Designing a nanobody against a DUF962 domain-containing protein

How does a binder grip a surface crowded with arginine and lysine? These side chains end in positive charges but have long, greasy stems, and here they lie among hydrophobic helix residues and a few acids. The site belongs to a DUF962 domain-containing protein from the Cyanobacteriota/Melainabacteria group, and our binder is a nanobody. All structures and outcomes here are computed predictions, which real binding may not follow.

The target sequence is: MDSIASEETQVSARDNLVQHLRYYKSKHRSRGCKITHMIGIPMIVLAWLSLPFSRKAFFQLHTGGWILQFIGHFVFEHNKPVILEVRDPKTVVSALIFVCEEWRRLLNGEDL

The starting nanobody is: QVQLVESGGGLVQPGGSLRLSCAASGIDLAYYDAGWYRQAPGKQRELVARSREDGYIKYADSVKGRFTISRDNDKSTVYLQMNSLKPEDTAVYYCNILDTTLGLIGDTESWGQGTQVTVSS

A model of the two together, with the target as the first chain:
């Protein structure tokens, strides 16, 4: 009983993430939007990692990372950032998965 | 649950053509990478052609210019048009459907049972 319920719960949670990630990907189709996020999101990750050591580094990386993402959306994709359209914590997970996958594609010589 | 049914294989003379089909039921193919692999007797399974969900297509060097992968997402069907067939193209051809949405943390992959292609005079 417990293992069957756990499997059903995990399948539903996985399906919800898949659906959100497909939505997230649909909002980041242009090459420029992808590239700005491939740089900007790691900058935000580094910002949070640097916070215990330097508030200046946190502020610079965090602000710069967000500016790059907004440039990607407003200049290249001509849409609004997903975080402004939906308030869903899956957006953070989706962004991380998305950037990892786009870096993998680039490093393997595939088109973005 | 994904089900893959390949068809279109058979015996053909060198220089001939075949068109393979892979009907993928139970999914919306628009969200999936689709591909064709082949395995000749005594050899490892190798990529023939892959169509990414966003339209990127990759071919094995040995089939470039002769084979064309295509898809009809409305019919959930993937095709492989094989022209100018050679005896070395003889193999079992497998359809492959891959959901890469979750990337490294959760790719899901499905294979067909395979269809035999034999190129012989």
């Amino acid at each position: 009983m417990d293992s069957i319920a756990s499997e059903e719960t995990q399948v539903s949670a996985r399906d919800n993430l898949v659906q959100h990630l497909r939505y997230y990907k649909s909002k980041h189709r242009s090459r420029g939007c992808k590239i700005t996020h491939m740089i900007g999101i790691p900058m935000i990750v580094l910002a949070w990692l640097s916070l215990p050591f330097s508030r200046k580094a946190f502020f610079q990386l965090h602000t710069g990372g967000w500016i790059l993402q907004f440039i990607g959306h407003f200049v290249f994709e001509h849409n609004k950032p997903v975080i402004l359209e939906v308030r869903d914590p899956k957006t953070v997970v989706s962004a991380l998965i998305f950037v990892c996958e786009e870096w993998r594609r680039l490093l393997n010589g595939e088109d973005l | 649950q994904v089900q893959l049914v390949e068809s279109g294989g058979g015996l053909v003379q060198p220089g001939g053509s075949l068109r393979l089909s892979c009907a993928a039921s139970g999914i919306d193919l628009a969200y999936y990478d689709a591909g064709w692999y082949r395995q000749a007797p005594g050899k490892q399974r190798e990529l023939v052609a892959r169509s990414r969900e966003d339209g990127y297509i990759k071919y094995a060097d040995s089939v470039k210019g002769r084979f064309t992968i295509s898809r009809d997402n409305d019919k959930s069907t993937v095709y492989l048009q094989m022209n100018s067939l050679k005896p070395e193209d003889t193999a079992v051809y497998y359809c492959n459907i891959l959901d890469t949405t979750l990337g490294l943390i959760g790719d899901t992959e499905s294979w067909g049972q395979g269809t035999q292609v034999t190129v012989s005079s």

Numbering runs sequentially along each chain, without an antibody scheme. At the outset, the binder's CDR3 loop lies against the target's helices, CDR2 meets the target's Arg105 and C-terminal tail, and CDR1 touches the target's Arg22. Each variant is made from the best design so far and compared with it.

We begin with G103S in CDR3, where the glycine only grazes the target's Ile97 and Glu101. Should we consider this variant a downgrade? No, it is a predicted upgrade, and we carry it forward. Ser103 makes backbone hydrogen bonds with the target's Glu101 and Arg104, plus another hydrogen bond to Arg104. A small polar residue probably fastens the loop to this helix, although contacts also shift elsewhere, including the loss of a salt bridge from the binder's Arg52 to the target's Glu110.

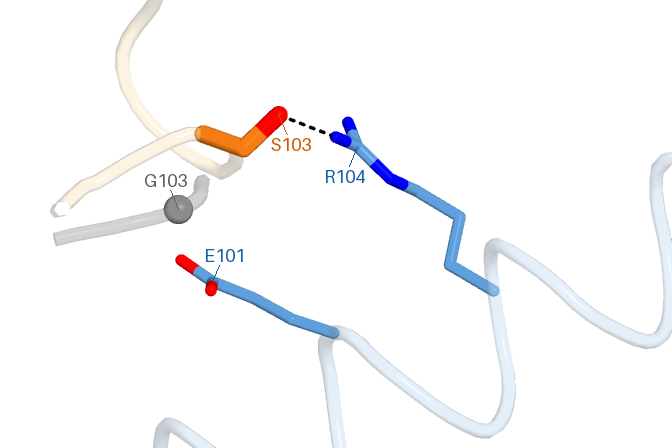
G103S beside the target's Glu101 and Arg104, with the old side chain gray, the new one orange and target residues blue. Each close-up shows one of several predicted models, with close polar atoms joined by dashes; the text follows the consensus of the predictions, so the two can differ.

Next come R52Q and L102R together. In CDR2, Arg52 rests against the target's Arg105 and hydrogen-bonds to the backbone of its Asp111 and Leu112. In CDR3, Leu102 nestles among the target's Val18, Leu21 and Ile97. Does the pair strengthen the binder's hold? No, predicted binding is far weaker, and the variant has no reliable placement. Losing hydrogen bonds and putting a charge into a greasy patch could each hurt, but this variant cannot separate them.

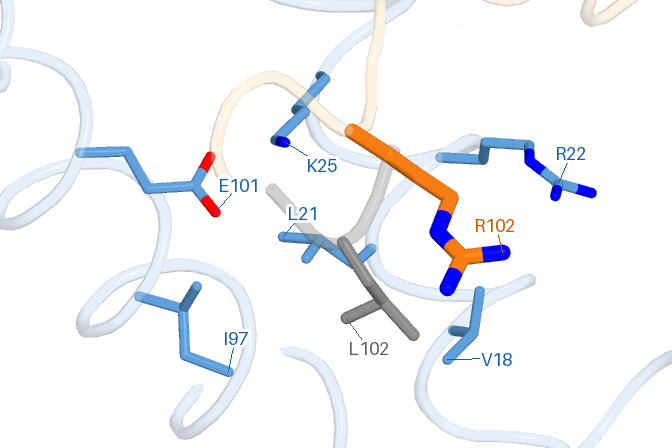
L102R with the target's Val18, Leu21, Arg22, Lys25, Ile97 and Glu101.

Thr100 in CDR3 makes a backbone hydrogen bond with the target's Lys25. Does T100I weaken binding? Yes, greatly, according to the prediction, which leaves the docking uncertain. Isoleucine has the same backbone, so that contact does not explain the loss. Perhaps threonine's hydroxyl or smaller size helps shape the loop.

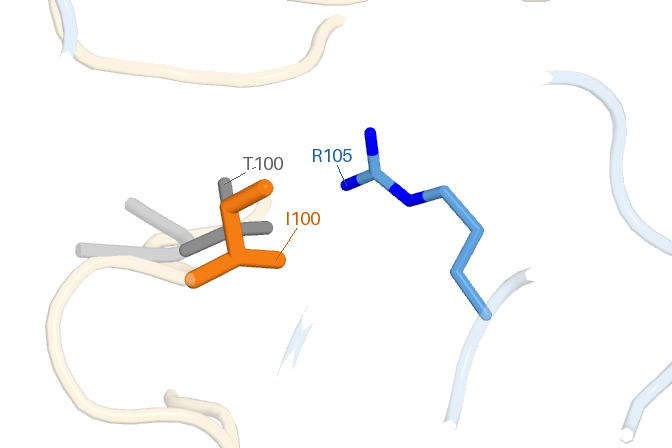
T100I with the target's Arg105.

Now take R52Q alone. Besides bonding to the target's tail, the binder's arginine sits near two like charges, the target's Lys34 and Arg105. What is the verdict? Severely detrimental in the model, with no trustworthy arrangement of the complex. Arginine's reach and hydrogen bonds apparently outweigh any repulsion. This substitution suffices to explain the earlier pair's result, leaving the effect of L102R unknown.

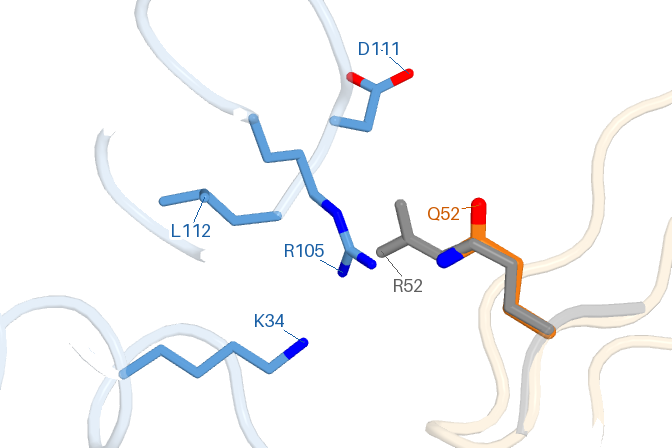
R52Q laid onto the earlier design's pose, with the target's Lys34, Arg105, Asp111 and Leu112.

Tyr32 in CDR1 just brushes the target's Arg22. What consequence does Y32F have? Essentially none: predicted binding is about the same, and we keep the tyrosine. Phenylalanine makes the same glancing contact, suggesting that the hydroxyl contributes little.

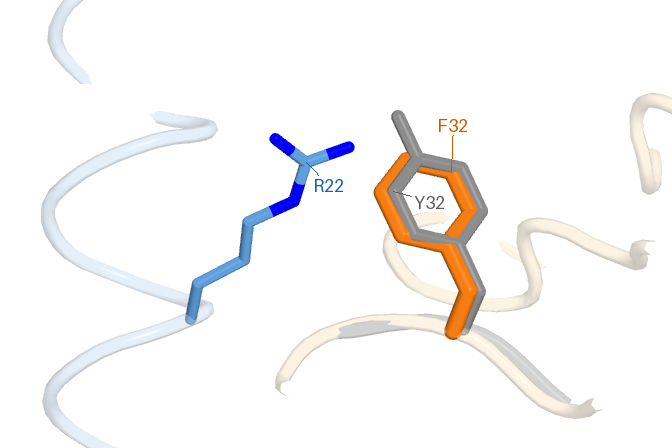
Y32F with the target's Arg22.

Consider A30T with D99A. Ala30 in CDR1 lightly touches the target's Arg29, while Asp99 in CDR3 forms a salt bridge with the target's Arg22. Is this variant a tighter or a looser binder? Much looser, by prediction, and its position on the target is unresolved. The missing salt bridge is the natural suspect, but neither substitution is tested alone.

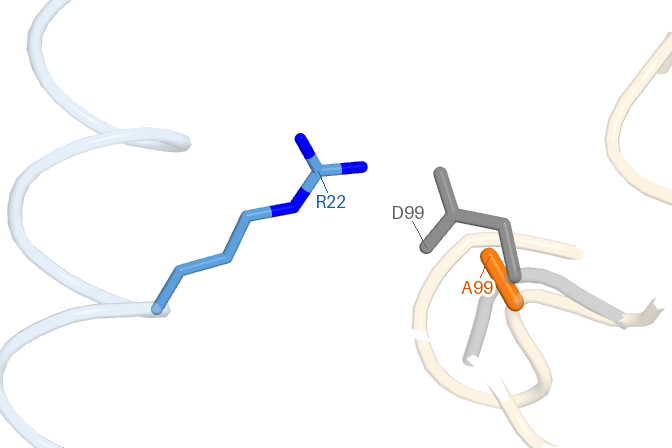
D99A laid onto the earlier design's pose, with the target's Arg22.

The binder's Leu104, in CDR3, leans on the target's Glu101 and Arg104 and makes a backbone hydrogen bond with that glutamate. Is L104D a step down? Yes, a large predicted one, with no dependable binding geometry. Aspartate might seem a good partner for the arginine, but it likely sacrifices nonpolar contact while bringing a negative charge close to the glutamate.

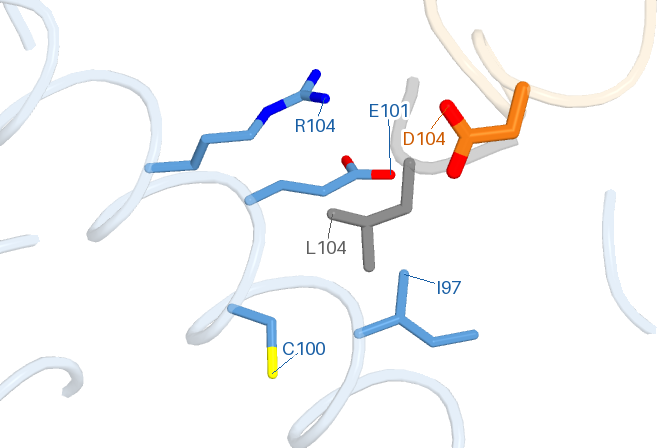
L104D laid onto the earlier design's pose, with the target's Ile97, Cys100, Glu101 and Arg104.

Glu53 in CDR2 now forms a salt bridge with the target's Arg29. Does E53L strengthen the grip? No, modelled binding gets weaker. Leucine makes a backbone hydrogen bond with Arg29 but cannot pair with its charge, and the binder's Asp54 loses a salt bridge to the target's Arg105. Leucine seems to offer too little in exchange.

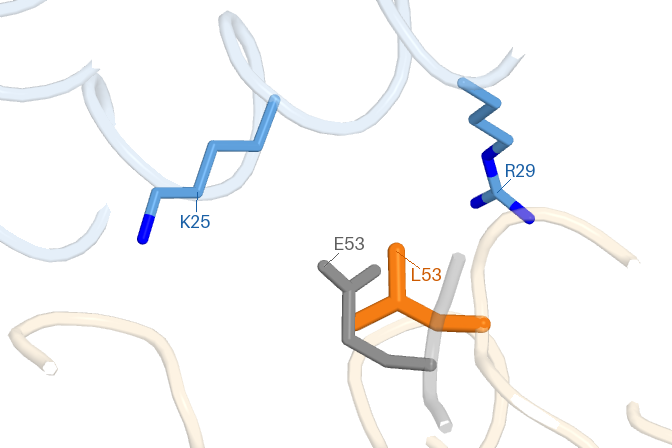
E53L with the target's Lys25 and Arg29.

Return to the binder's Leu104, against the target's Glu101 and Arg104. Does L104Y weaken binding? Yes, predicted binding falls sharply, and the model cannot settle on a placement. With both a small acid and a large aromatic faring badly, this spot probably needs something close to leucine in shape and greasiness.

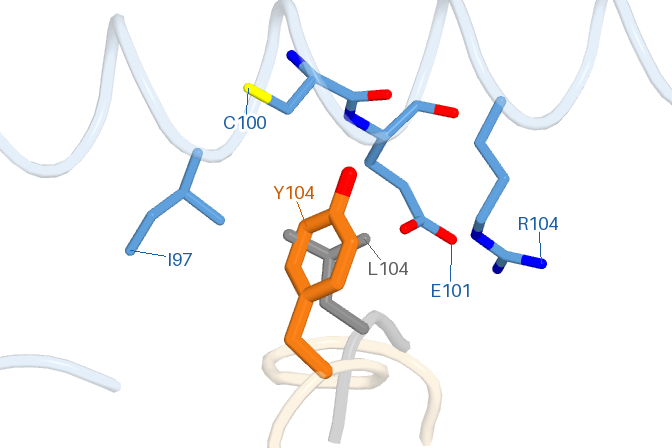
L104Y with the target's Ile97, Cys100, Glu101 and Arg104.

E53Y offers another replacement for the binder's glutamate that pairs with the target's Arg29. How should we judge it? Beneficial, the prediction says, and it joins the best design so far. Tyr53 makes a backbone hydrogen bond with Arg29 and also lies against the target's Lys25. The same salt bridges disappear as with leucine, so the likely difference is the broad ring covering the lysine's stem.

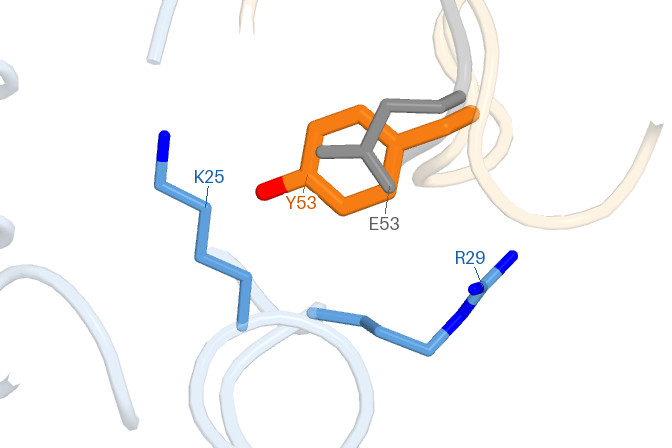
E53Y with the target's Lys25 and Arg29.

Tyr31 in CDR1 rests on the target's Arg22. What does Y31Q do to binding? It is expected to weaken it. Glutamine still touches Arg22, so the contacts alone give no explanation, though a flat ring may cover an arginine better than a flexible amide does.

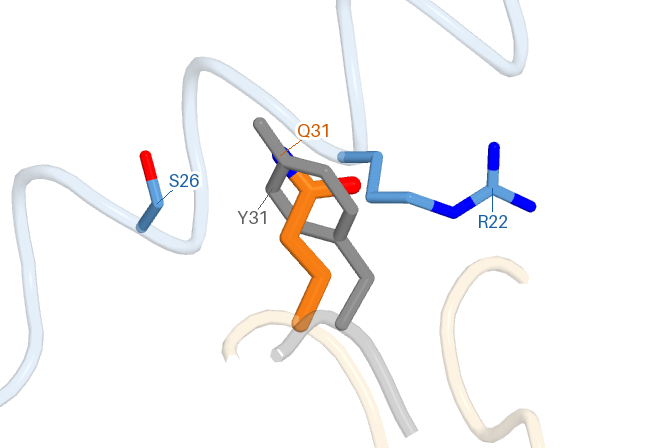
Y31Q with the target's Arg22 and Ser26.

R52T and Y56S shorten two CDR2 residues. Arg52 bonds to the backbone of the target's Asp111 and Leu112, while Tyr56 lies against Asp111 and hydrogen-bonds to it. Tighter or looser? Looser, in the model. Thr52 has no steady contact, and Ser56 scarcely reaches the target's Leu112. The loop seems to lose hold of the tail, though we cannot divide the blame.

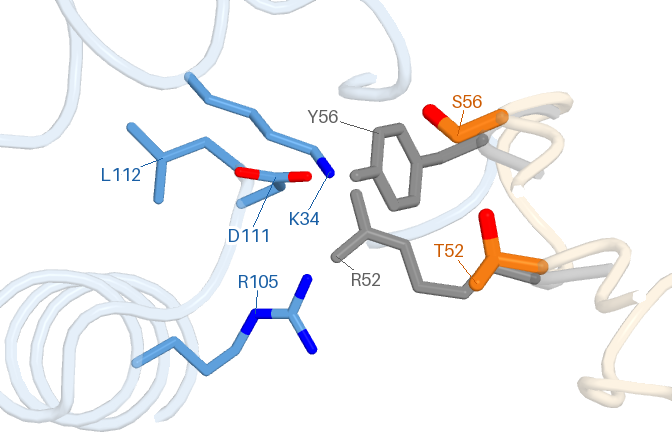
R52T and Y56S with the target's Lys34, Arg105, Asp111 and Leu112.

Y56R replaces the same binder tyrosine, partner of the target's Asp111, with a positive residue. Should we count it as a downgrade? No, it is a computed upgrade, and we keep it. Arg56 hydrogen-bonds to the backbone of the target's Arg29 and Leu112 and lies along its Arg31 and Leu112. Tying a loop and the tail together plausibly outweighs the nearby positive charges of the target's Arg31 and Lys34.

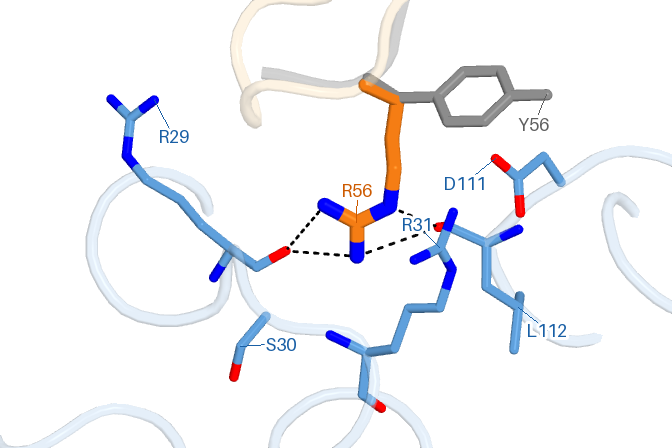
Y56R with the target's Arg29, Ser30, Arg31, Asp111 and Leu112.

Now combine R52K with R56Y. The binder's Arg52 bonds to the backbone of the target's Asp111, and its Arg56 to that of the target's Arg29 and Leu112. Does this strengthen the hold? No, binding is predicted to weaken. Lys52 still bonds to the tail's backbone, while Tyr56 returns to Asp111 and gives up the arginine's bridging contacts. That reversal could account for the loss, so lysine's own effect remains open.

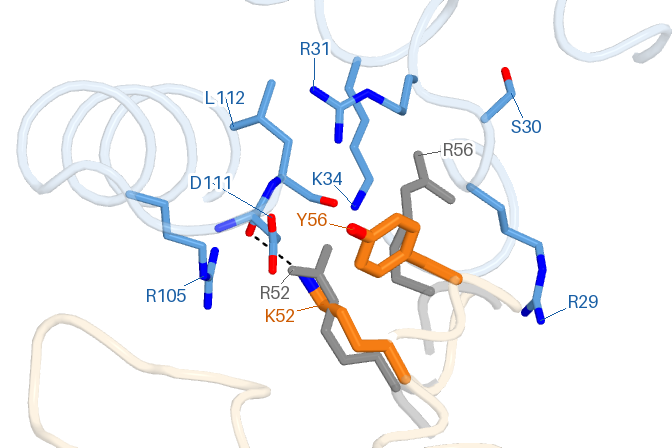
R56Y and R52K with the target's Arg29, Ser30, Arg31, Lys34, Arg105, Asp111 and Leu112.

With Arg56 in the binder, Y53E restores glutamate in place of the ring that covers the target's Lys25. Does it weaken binding? Yes, by a large predicted margin. The salt bridge to the target's Arg29 returns, but the Lys25 contact goes, as does one between the binder's Tyr31 and the target's Ser26. Again, aromatic packing appears to be worth more here than a charge pair.

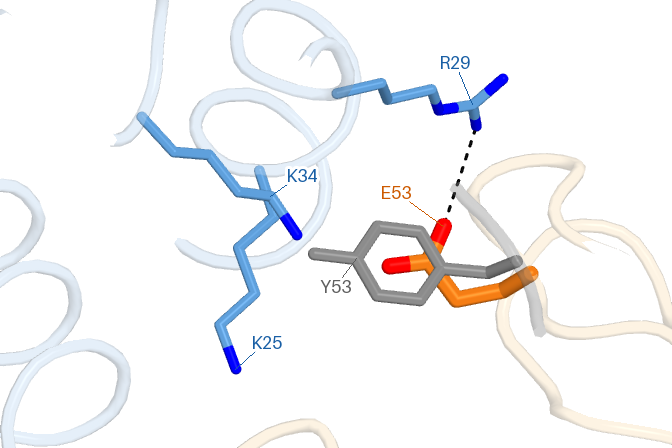
Y53E with the target's Lys25, Arg29 and Lys34.

Thr101 in CDR3 sits against the target's Leu21 and Arg22, hydrogen-bonds to Arg22, and makes a backbone hydrogen bond with the target's Lys25. What is the verdict on T101L? Strongly detrimental, as modelled. Leucine touches the target's Val18, Leu21 and Arg22 but makes neither hydrogen bond, and the binder's Ser103 loses its backbone bonds to the target's Glu101 and Arg104. The bulkier residue probably displaces the loop.

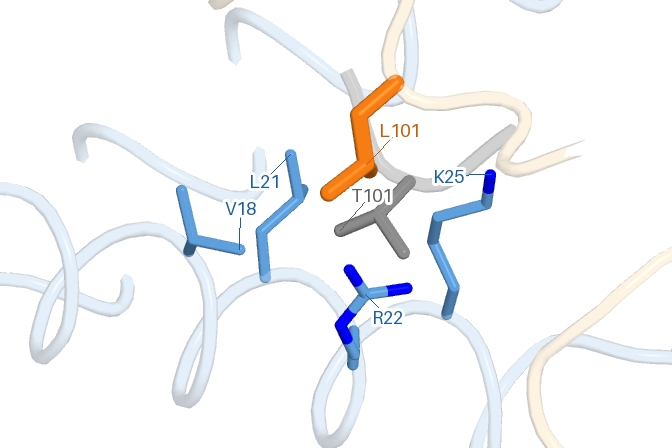
T101L with the target's Val18, Leu21, Arg22 and Lys25.

A30W and L102F introduce two aromatic rings. The binder's Ala30 skims the target's Arg29, and its Leu102 contacts the target's Leu21 and Ile97. What follows for binding? It is predicted to become stronger, and both substitutions stay. Trp30 lies against Arg29 and makes a backbone hydrogen bond with it, while Phe102 keeps leucine's partners. Either ring could help by covering more surface, and neither can be credited alone.

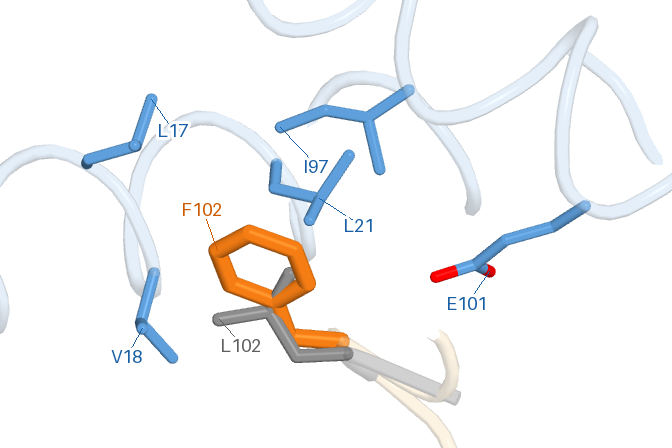
L102F with the target's Leu17, Val18, Leu21, Ile97 and Glu101.

That variant is the best overall, carrying A30W, E53Y, Y56R, L102F and G103S. It is predicted to bind far better than the starting nanobody, with a confidently modelled interface.

Its sequence is: QVQLVESGGGLVQPGGSLRLSCAASGIDLWYYDAGWYRQAPGKQRELVARSRYDGRIKYADSVKGRFTISRDNDKSTVYLQMNSLKPEDTAVYYCNILDTTFSLIGDTESWGQGTQVTVSS

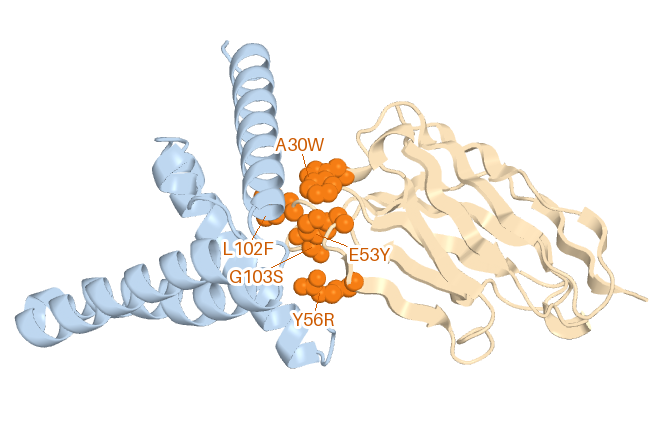
The final complex, with the target pale blue, the binder pale orange and side chains that differ from the start as orange spheres.

What, then, does this target want? In CDR3, the predictions favor threonines at 100 and 101, a small hydrogen-bonding serine at 103 and leucine at 104. The best design also keeps Asp99 paired with the target's Arg22 and a hydrophobic residue at 102 against the target's Leu21 and Ile97, although neither position is tested alone.

In CDR1 and CDR2, they favor aromatic rings against the target's long basic side chains: the binder's Tyr31 on Arg22, Tyr53 on Lys25 and Arg29, and possibly Trp30 on Arg29. They also favor arginines at binder positions 52 and 56, which reach the target's backbone despite the like charges around them.

The predictions argue against shortening those arginines, replacing the CDR3 threonines with larger greasy residues, putting an acid or a bulky ring at binder position 104, or giving up the ring at 31 or 53. Positive as this site is, adding an acid is no sure route to better predicted binding.